Binder design against the phage gp6-like head-tail connector protein

The target was the phage gp6-like head-tail connector protein from Nocardiopsis.

Target sequence: MPALTLAAAKKQLNITSTTHDTELQDYVDGVNEVVEFYVGPVDDRTVVERWTGARRAIAVRHRPVVSLTSVTYLVDGSEVAAVADVDVDIELGVLRLKTAEWWPEGRYLVEYVAGRGGSAPAAADIAGRIIIQHLWETQRGGDSRRPDLAGGLETVTTGGFTFSVPRRAIQLLEAHSTGPAFA

Starting minibinder: DDDYDEDDEEYDFKWLRMILSRYRKGKPINKESAYDFLDAILGLYADEDDLSDDNKEVIAKLLEVLAQ

This is the structural model for those sequences.
């Protein structure tokens, strides 16, 4: 389940018909991309990523990490390290070996599960609703002069579309981000 | 020439730009974590000839500010 569903978006917008469902779903998808960029996947999902060794730490992209499944060499699928020998910082998505300072040289496939167990932070739900309200009201041909935009806008591009996003929604998302360099 | 998921590259450089923007605005960042992320990204894309000029510039600027 994404952070914002079509049904939740329709409730936010007081839409009861199905006339605009296809267009609205496109906006909902864009909103979910913005939200999950900051807070990570809401539903748990298996992720496989390519990374390189010869470094002290590997930072995976999607957070929080639920569990590490494997770290294998890309070339032949052999094990780089046993999962038990990897120290996983689940919030930062940082993988360090317990048994050595450095990951060995090579190219890796890192398989892991990431997500929030289907429970988005309340601030992410609020941010998603703020964003969908703004997009629906402005991207359908209206300029926004609404009071809830008094804090300004930021521009986001996703899927070939460019969005204006209220800054207060971004501030809520940043406060709950598990992304790199957030402390 | 690797078959990287282009969504992964877009994701990575979106974060790098976010870190640079936060640093320049004086917002809190964890420099150690930012450097670790930048180092990992350099390792992934070190041999990529098709990395855009904009993305190369972001890397160069972050190296400059995180070395301070």
């Amino acid at each position: 389940m994404p952070a914002l569903t079509l049904a939740a978006a329709k409730k936010q917008l007081n839409i009861t018909s199905t006339t605009h469902d296809t267009e609205l779903q496109d906006y909902v998808d864009g909103v979910n991309e913005v939200v999950e960029f900051y807070v990570g996947p809401v539903d748990d999902r298996t992720v496989v990523e390519r990374w390189t060794g010869a470094r002290r730490a590997i930072a995976v992209r999607h957070r929080p990490v639920v569990s590490l499944t494997s770290v294998t060499y890309l070339v032949d699928g052999s094990e780089v390290a046993a999962v038990a020998d990897v120290d996983v910082d689940i919030e930062l998505g940082v993988l360090r070996l317990k048994t050595a300072e450095w990951w060995p040289e090579g190219r890796y496939l890192v398989e892991y599960v990431a997500g929030r167990g289907g429970s988005a932070p309340a601030a992410a739900d609020i941010a998603g609703r703020i964003i969908i309200q703004h997009l629906w009201e402005t991207q359908r041909g209206g300029d926004s002069r609404r009071p809830d935009l008094a804090g300004g806008l930021e521009t986001v591009t996703t899927g070939g579309f460019t969005f204006s996003v209220p800054r207060r929604a971004i501030q809520l998302l940043e406060a709950h981000s598990t992304g790199p360099a957030f402390a | 020439d690797d078959d990287y998921d282009e969504d992964d590259e877009e994701y990575d450089f979106k974060w790098l730009r976010m870190i640079l923007s936060r640093y320049r605005k004086g917002k809190p960042i964890n420099k150690e974590s930012a450097y670790d992320f930048l180092d990992a990204i350099l390792g992934l894309y070190a041999d990529e000839d098709d990395l855009s000029d904009d993305n190369k510039e972001v890397i160069a600027k972050l190296l400059e500010v995180l070395a301070q």

All structures and effects described here came from comparing computed models of the complex, and none was measured.

The first trial was K14P/F37Y/A40R. Binder Lys14 had rested on target Phe37, the binder's own Phe37 on target Pro180, and binder Ala40 on target Trp51. The modelled interaction got weaker, and the variant could not be placed reliably. Proline may have disturbed the first helix, or the larger side chains may have crowded the second helix's contacts.

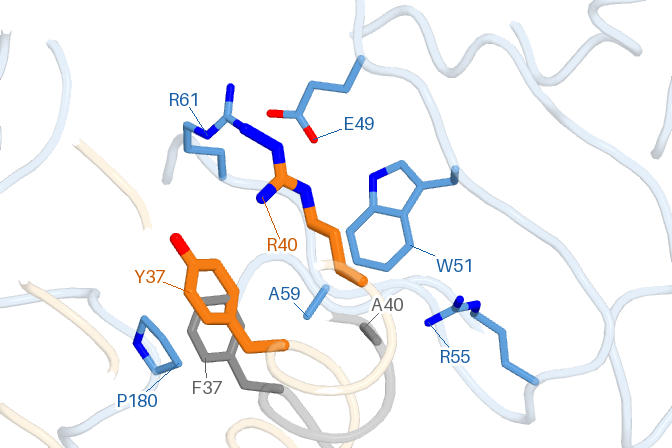
A40R and F37Y near target Trp51, Arg55 and Pro180, with old side chains gray, new ones orange and target residues blue. Only one of the repeated predictions is pictured each time, with dashes for its possible hydrogen bonds; some don't hold up in repeat predictions, and the text doesn't count them.

Next came K14R/P28K, again on the starting design, where Lys14 lay against target Phe37 and Pro28 only grazed target Ala181. The predicted effect was large and positive, making this the best design so far. Arg14 still leaned on target Phe37, Lys28 had no lasting partner, and binder Ser33 gained contact with target Leu92. Arginine's flat guanidinium group may suit an aromatic neighbor, but the contacts did not reveal which replacement mattered.

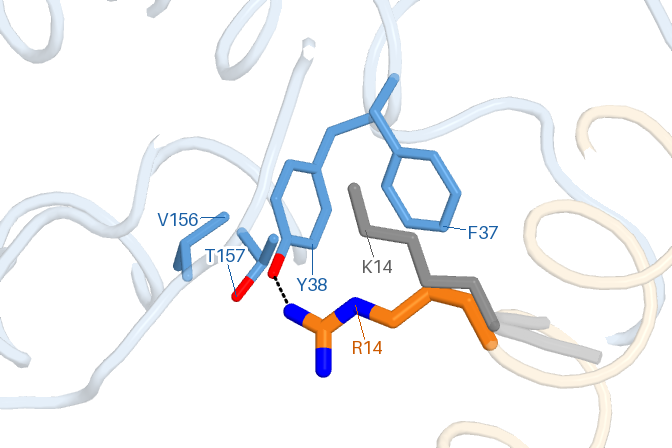
K14R beside target Phe37, Tyr38, Val156 and Thr157.

M18L/F37I changed binder Met18, which lay among target Phe37, Tyr38 and Phe182, and binder Phe37, which touched target Ala59 and Pro180. The pair was expected to hurt badly, and no dependable binding geometry emerged. A smaller, branched isoleucine perhaps failed to fill the ring's space, although its effect was not separated from the leucine's.

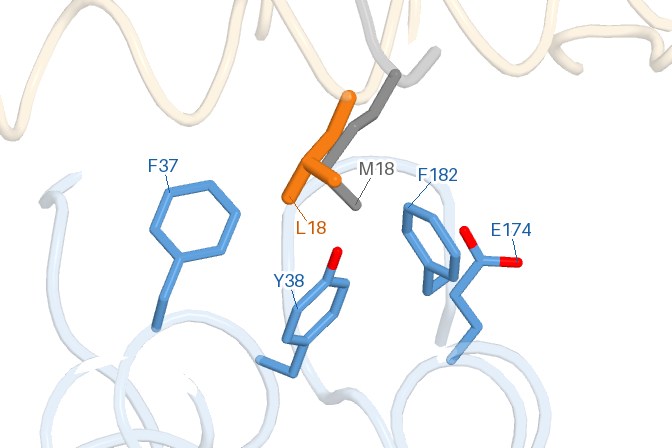
M18L overlaid on the earlier design's pose, near target Phe37, Tyr38 and Phe182.

R14L/K27R/I29L altered the binder's Arg14 on target Phe37, Lys27 in a salt bridge with target Glu174, and Ile29 against target Ala181. The modelled interaction became much weaker, leaving the binder's position uncertain. The replacements at 27 and 29 were chemically conservative, but either they or Leu14 could have spoiled the fit.

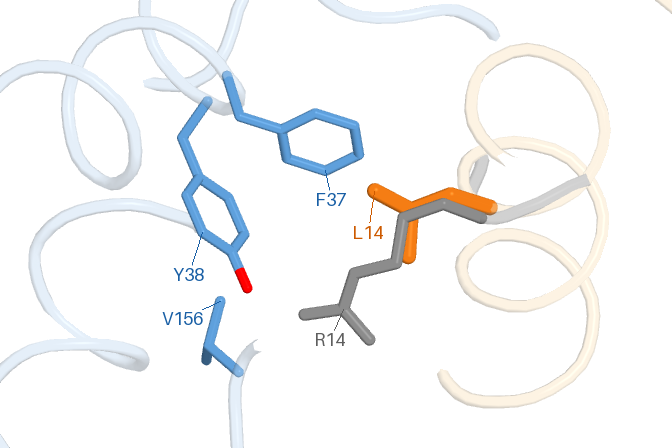
R14L overlaid on the earlier design's pose, near target Phe37, Tyr38 and Val156.

S33W/A40Q/I41A fell on the second helix. Ser33 had touched target Leu92 and hydrogen-bonded to the backbone of target Ala181, while Ala40 and Ile41 sat against target Trp51. The predicted effect was strongly negative. Trp33 reached target Leu92, Val94 and Pro180, and Gln40 reached target Trp51, Arg55 and Ala59, but Ala41 lost contact and binder Asn30 let go of target Ala181 and Ala183. The added bulk may have displaced the neighboring loop while Ala41 left Trp51 less covered.

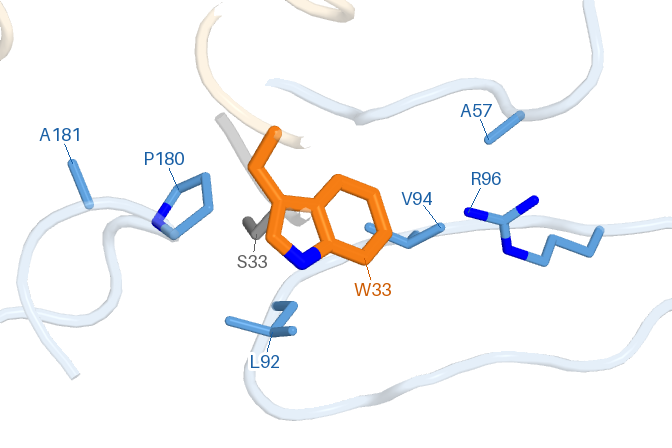
S33W among target Leu92, Val94, Pro180 and Ala181.

Y11W/R22E/D39A followed. Binder Tyr11 had nestled against target Phe37, Arg61 and His62, hydrogen-bonding to the Arg61 backbone. Binder Arg22 and Asp39 had formed salt bridges with target Glu174 and Arg55, respectively. The modelled interaction weakened sharply, with no trustworthy placement. Charge was a likely cause, since Glu22 would face another acid and Ala39 could not pair with arginine.

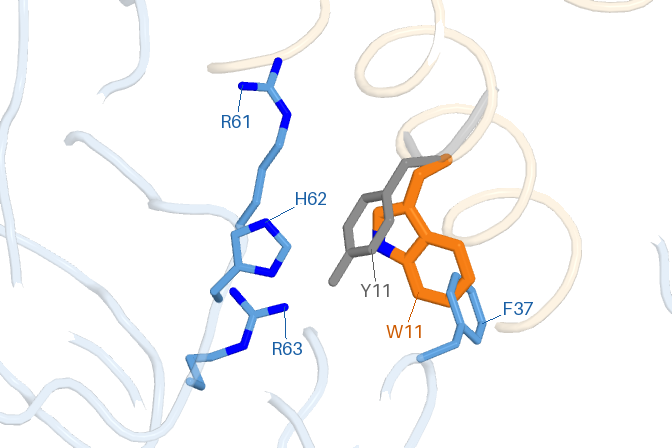
Y11W overlaid on the earlier design's pose, near target Phe37, Arg61 and His62.

D1Q/A40W replaced binder Asp1, which had no stable contact, and Ala40, which lay against target Trp51. This was expected to hurt considerably, and the new contacts could not be read with confidence. With position 1 outside the interface, crowding by Trp40 seemed the likelier cause, in keeping with the earlier variants carrying arginine or glutamine there.

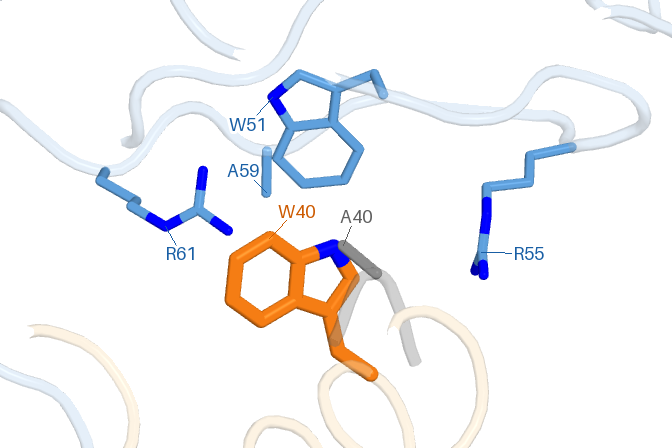
A40W beside target Trp51, Arg55, Ala59 and Arg61.

M18V/R22I changed successive turns of the first helix, where Met18 met the target's aromatic cluster and Arg22 paired with target Glu174 while touching target Phe182. A large negative effect was predicted. Val18 kept target Phe37 and Tyr38 but no longer reached Phe182, and Ile22 touched Glu174 without complementing its charge. Shorter reach and the missing ion pair probably outweighed new salt bridges elsewhere, such as binder Asp3 with target Arg107.

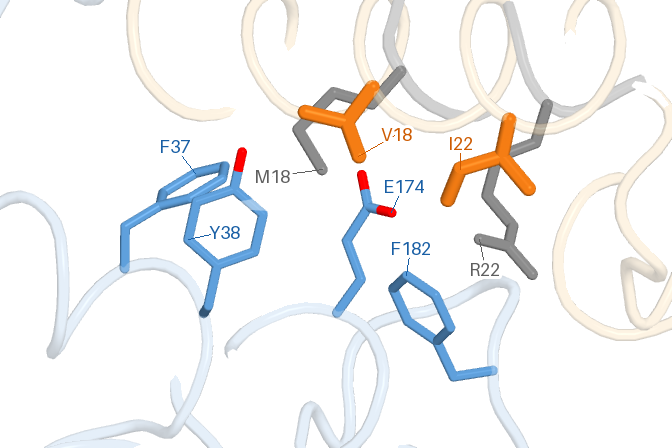
M18V and R22I near target Phe37, Tyr38, Glu174 and Phe182.

Y11W/R14M/A34L revisited binder Tyr11 and Arg14, both on target Phe37, and changed Ala34, which skimmed target Ala181. The modelled interaction was essentially unchanged, and the replacements were not kept. Trp11 retained tyrosine's packing partners without its hydrogen bond, Met14 touched target Phe37 and Thr157, and Leu34 settled on Ala181. This suggested tolerance for another aromatic at 11 and another long, flexible chain at 14, though gains and losses might have cancelled.

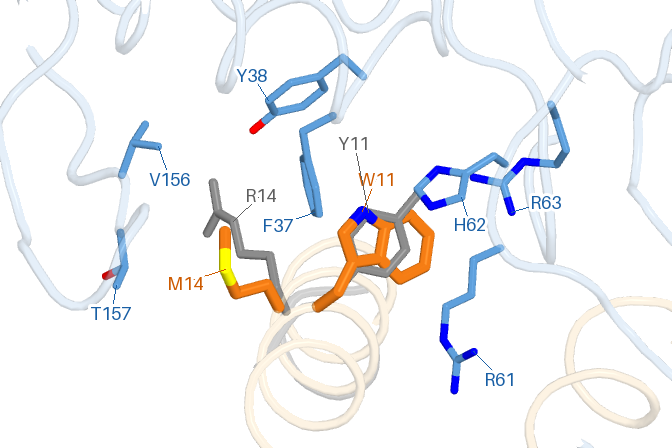
Y11W and R14M near target Phe37, Arg61, His62 and Thr157.

In D8V/D12N/R14V, the outgoing Asp8 and Asp12 had both formed salt bridges with target Arg61, and Arg14 had covered target Phe37. The predicted effect was heavily negative, and the model found no convincing arrangement. Neither valine nor asparagine could balance the charge of Arg61, a plausible explanation, though Val14 was also short and poorly suited to a helix.

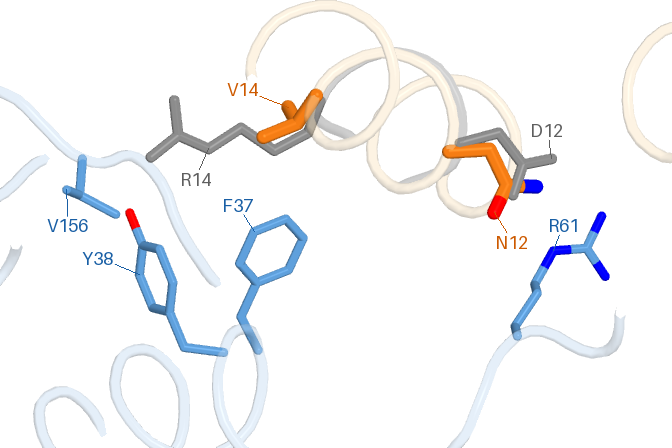
R14V and D12N overlaid on the earlier design's pose, near target Phe37 and Arg61.

E9M/M18L/L44N involved binder Glu9, which had no regular partner, Met18 on target Phe37, Tyr38 and Phe182, and Leu44 on target Trp51. The modelled interaction got stronger, and these replacements joined K14R/P28K in the best design so far. Met9 stayed free, and Leu18 lay against target Ala181 and Phe182. Asn44 still touched Trp51 and added hydrogen bonds to target Thr52 and the backbone of target Arg50 and Thr52. Satisfying those polar groups may explain the gain, although Asn44 was never tested alone. Leucine's acceptance at 18 also cast suspicion on F37I in the earlier pairing.

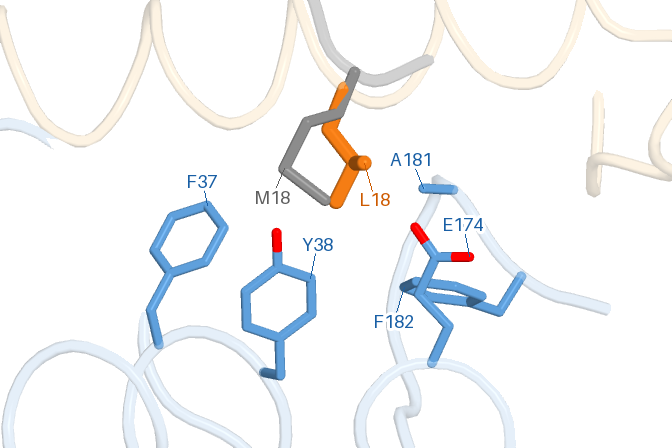
M18L among target Phe37, Tyr38, Ala181 and Phe182.

S21R/D49E changed binder Ser21 in the first helix and Asp49 in a loop, neither of which consistently touched the target. The predicted effect was about neutral, so neither was carried forward. Arg21 formed a salt bridge with target Glu154, while Glu49 remained unengaged. An ion pair at the rim may gain little over leaving both charges in water.

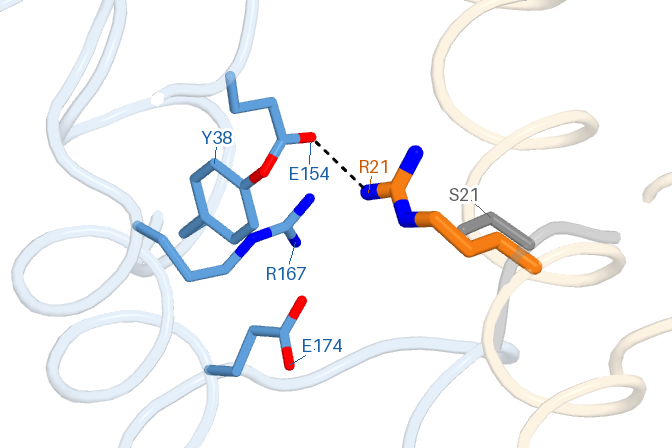
S21R near target Tyr38, Glu154, Arg167 and Glu174.

Before W15F/I19L/K25N, binder Trp15 spanned target Phe37, Arg63, Ala181 and Phe182, Ile19 covered target Pro180 and Ala181, and Lys25 sat near the similarly charged target Arg167. The modelled interaction got far weaker. Phe15 lost Ala181 and Phe182 while picking up target Gly179, and Leu19 kept only Pro180. Asn25 hydrogen-bonded to target Glu174, but binder Arg22 lost its salt bridge there. A looser hold on the target's C-terminal tail probably outweighed any relief of repulsion.

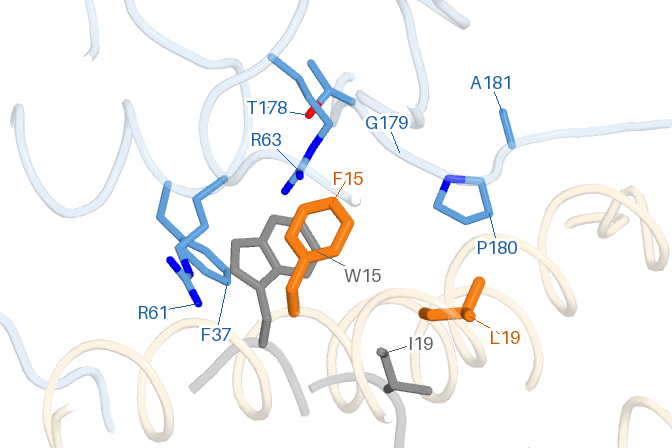
W15F and I19L near target Phe37, Arg63, Pro180 and Ala181.

R14L/E32W/N44W replaced binder Arg14 on target Phe37, Glu32 paired with target Arg96, and Asn44 hydrogen-bonded to target Arg50 and Thr52. The combination was expected to hurt greatly and gave no reliable docking. Trp32 could not keep the salt bridge, and Trp44 was probably too bulky to reproduce asparagine's bonds. Leu14 may also have contributed.

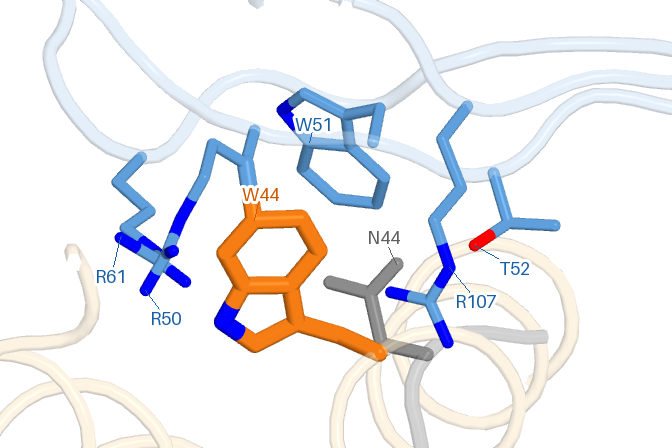
N44W beside target Arg50, Trp51 and Thr52.

D12L/L18I/I19V altered binder Asp12, paired with target Arg61, along with Leu18 and Ile19, which together covered target Pro180 through Phe182. The predicted effect was strongly negative. The binder shifted, with Leu12 meeting target Trp51, Ile18 touching target Phe37, Tyr38 and Phe182, and Val19 retaining only target Ala181. Losing a charged anchor while reshaping the hydrophobic face may have let the helix slide.

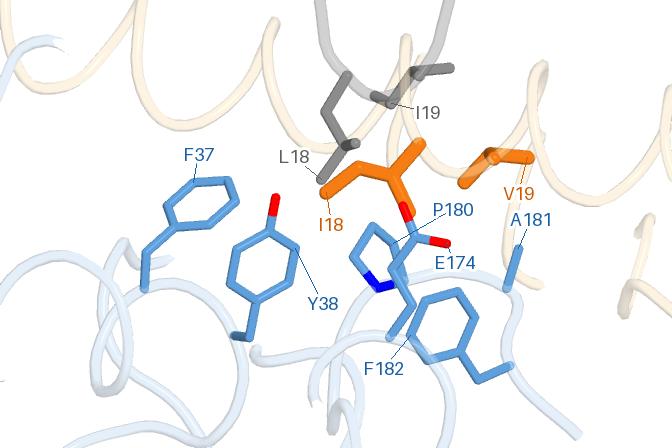
L18I and I19V near target Phe37, Tyr38, Pro180, Ala181 and Phe182.

The best design overall carried E9M/K14R/M18L/P28K/L44N. Its modelled interaction was much stronger than the starting design's, and its interface was predicted with moderate confidence.

Final sequence: DDDYDEDDMEYDFRWLRLILSRYRKGKKINKESAYDFLDAILGNYADEDDLSDDNKEVIAKLLEVLAQ

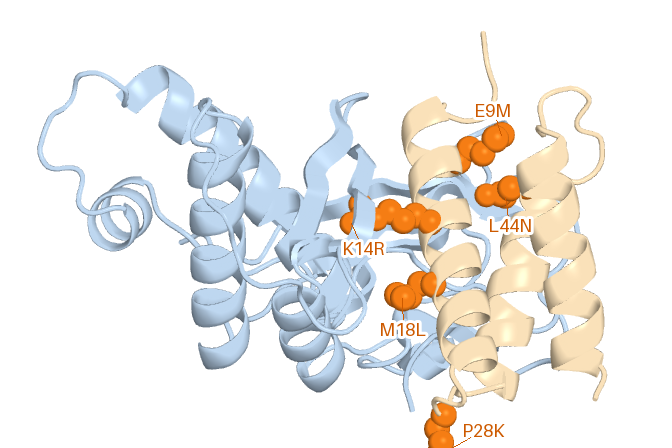
The final complex, with the target pale blue, the binder pale orange and side chains differing from the start as orange spheres.

The predictions favored a first helix covering target Phe37 and the tail from Pro180 to Phe182, with an aromatic at binder position 11, a long chain such as arginine at 14, tryptophan at 15, leucine or methionine at 18, and isoleucine at 19. Around that core they favored complementary charges: binder Asp8 and Asp12 for target Arg61, Arg22 for target Glu174, Glu32 and Asp36 for target Arg96, and Asp39 for target Arg55. On the second helix they preferred phenylalanine at 37, small residues at 33 and 40, and asparagine at 44 beside the target's strand. They disfavored variants with proline in the first helix, bulk at 40, tryptophan at 44, a smaller ring at 15, or lost salt bridges to target Arg61 and Glu174. Because every trial combined replacements, these individual preferences remained inferences.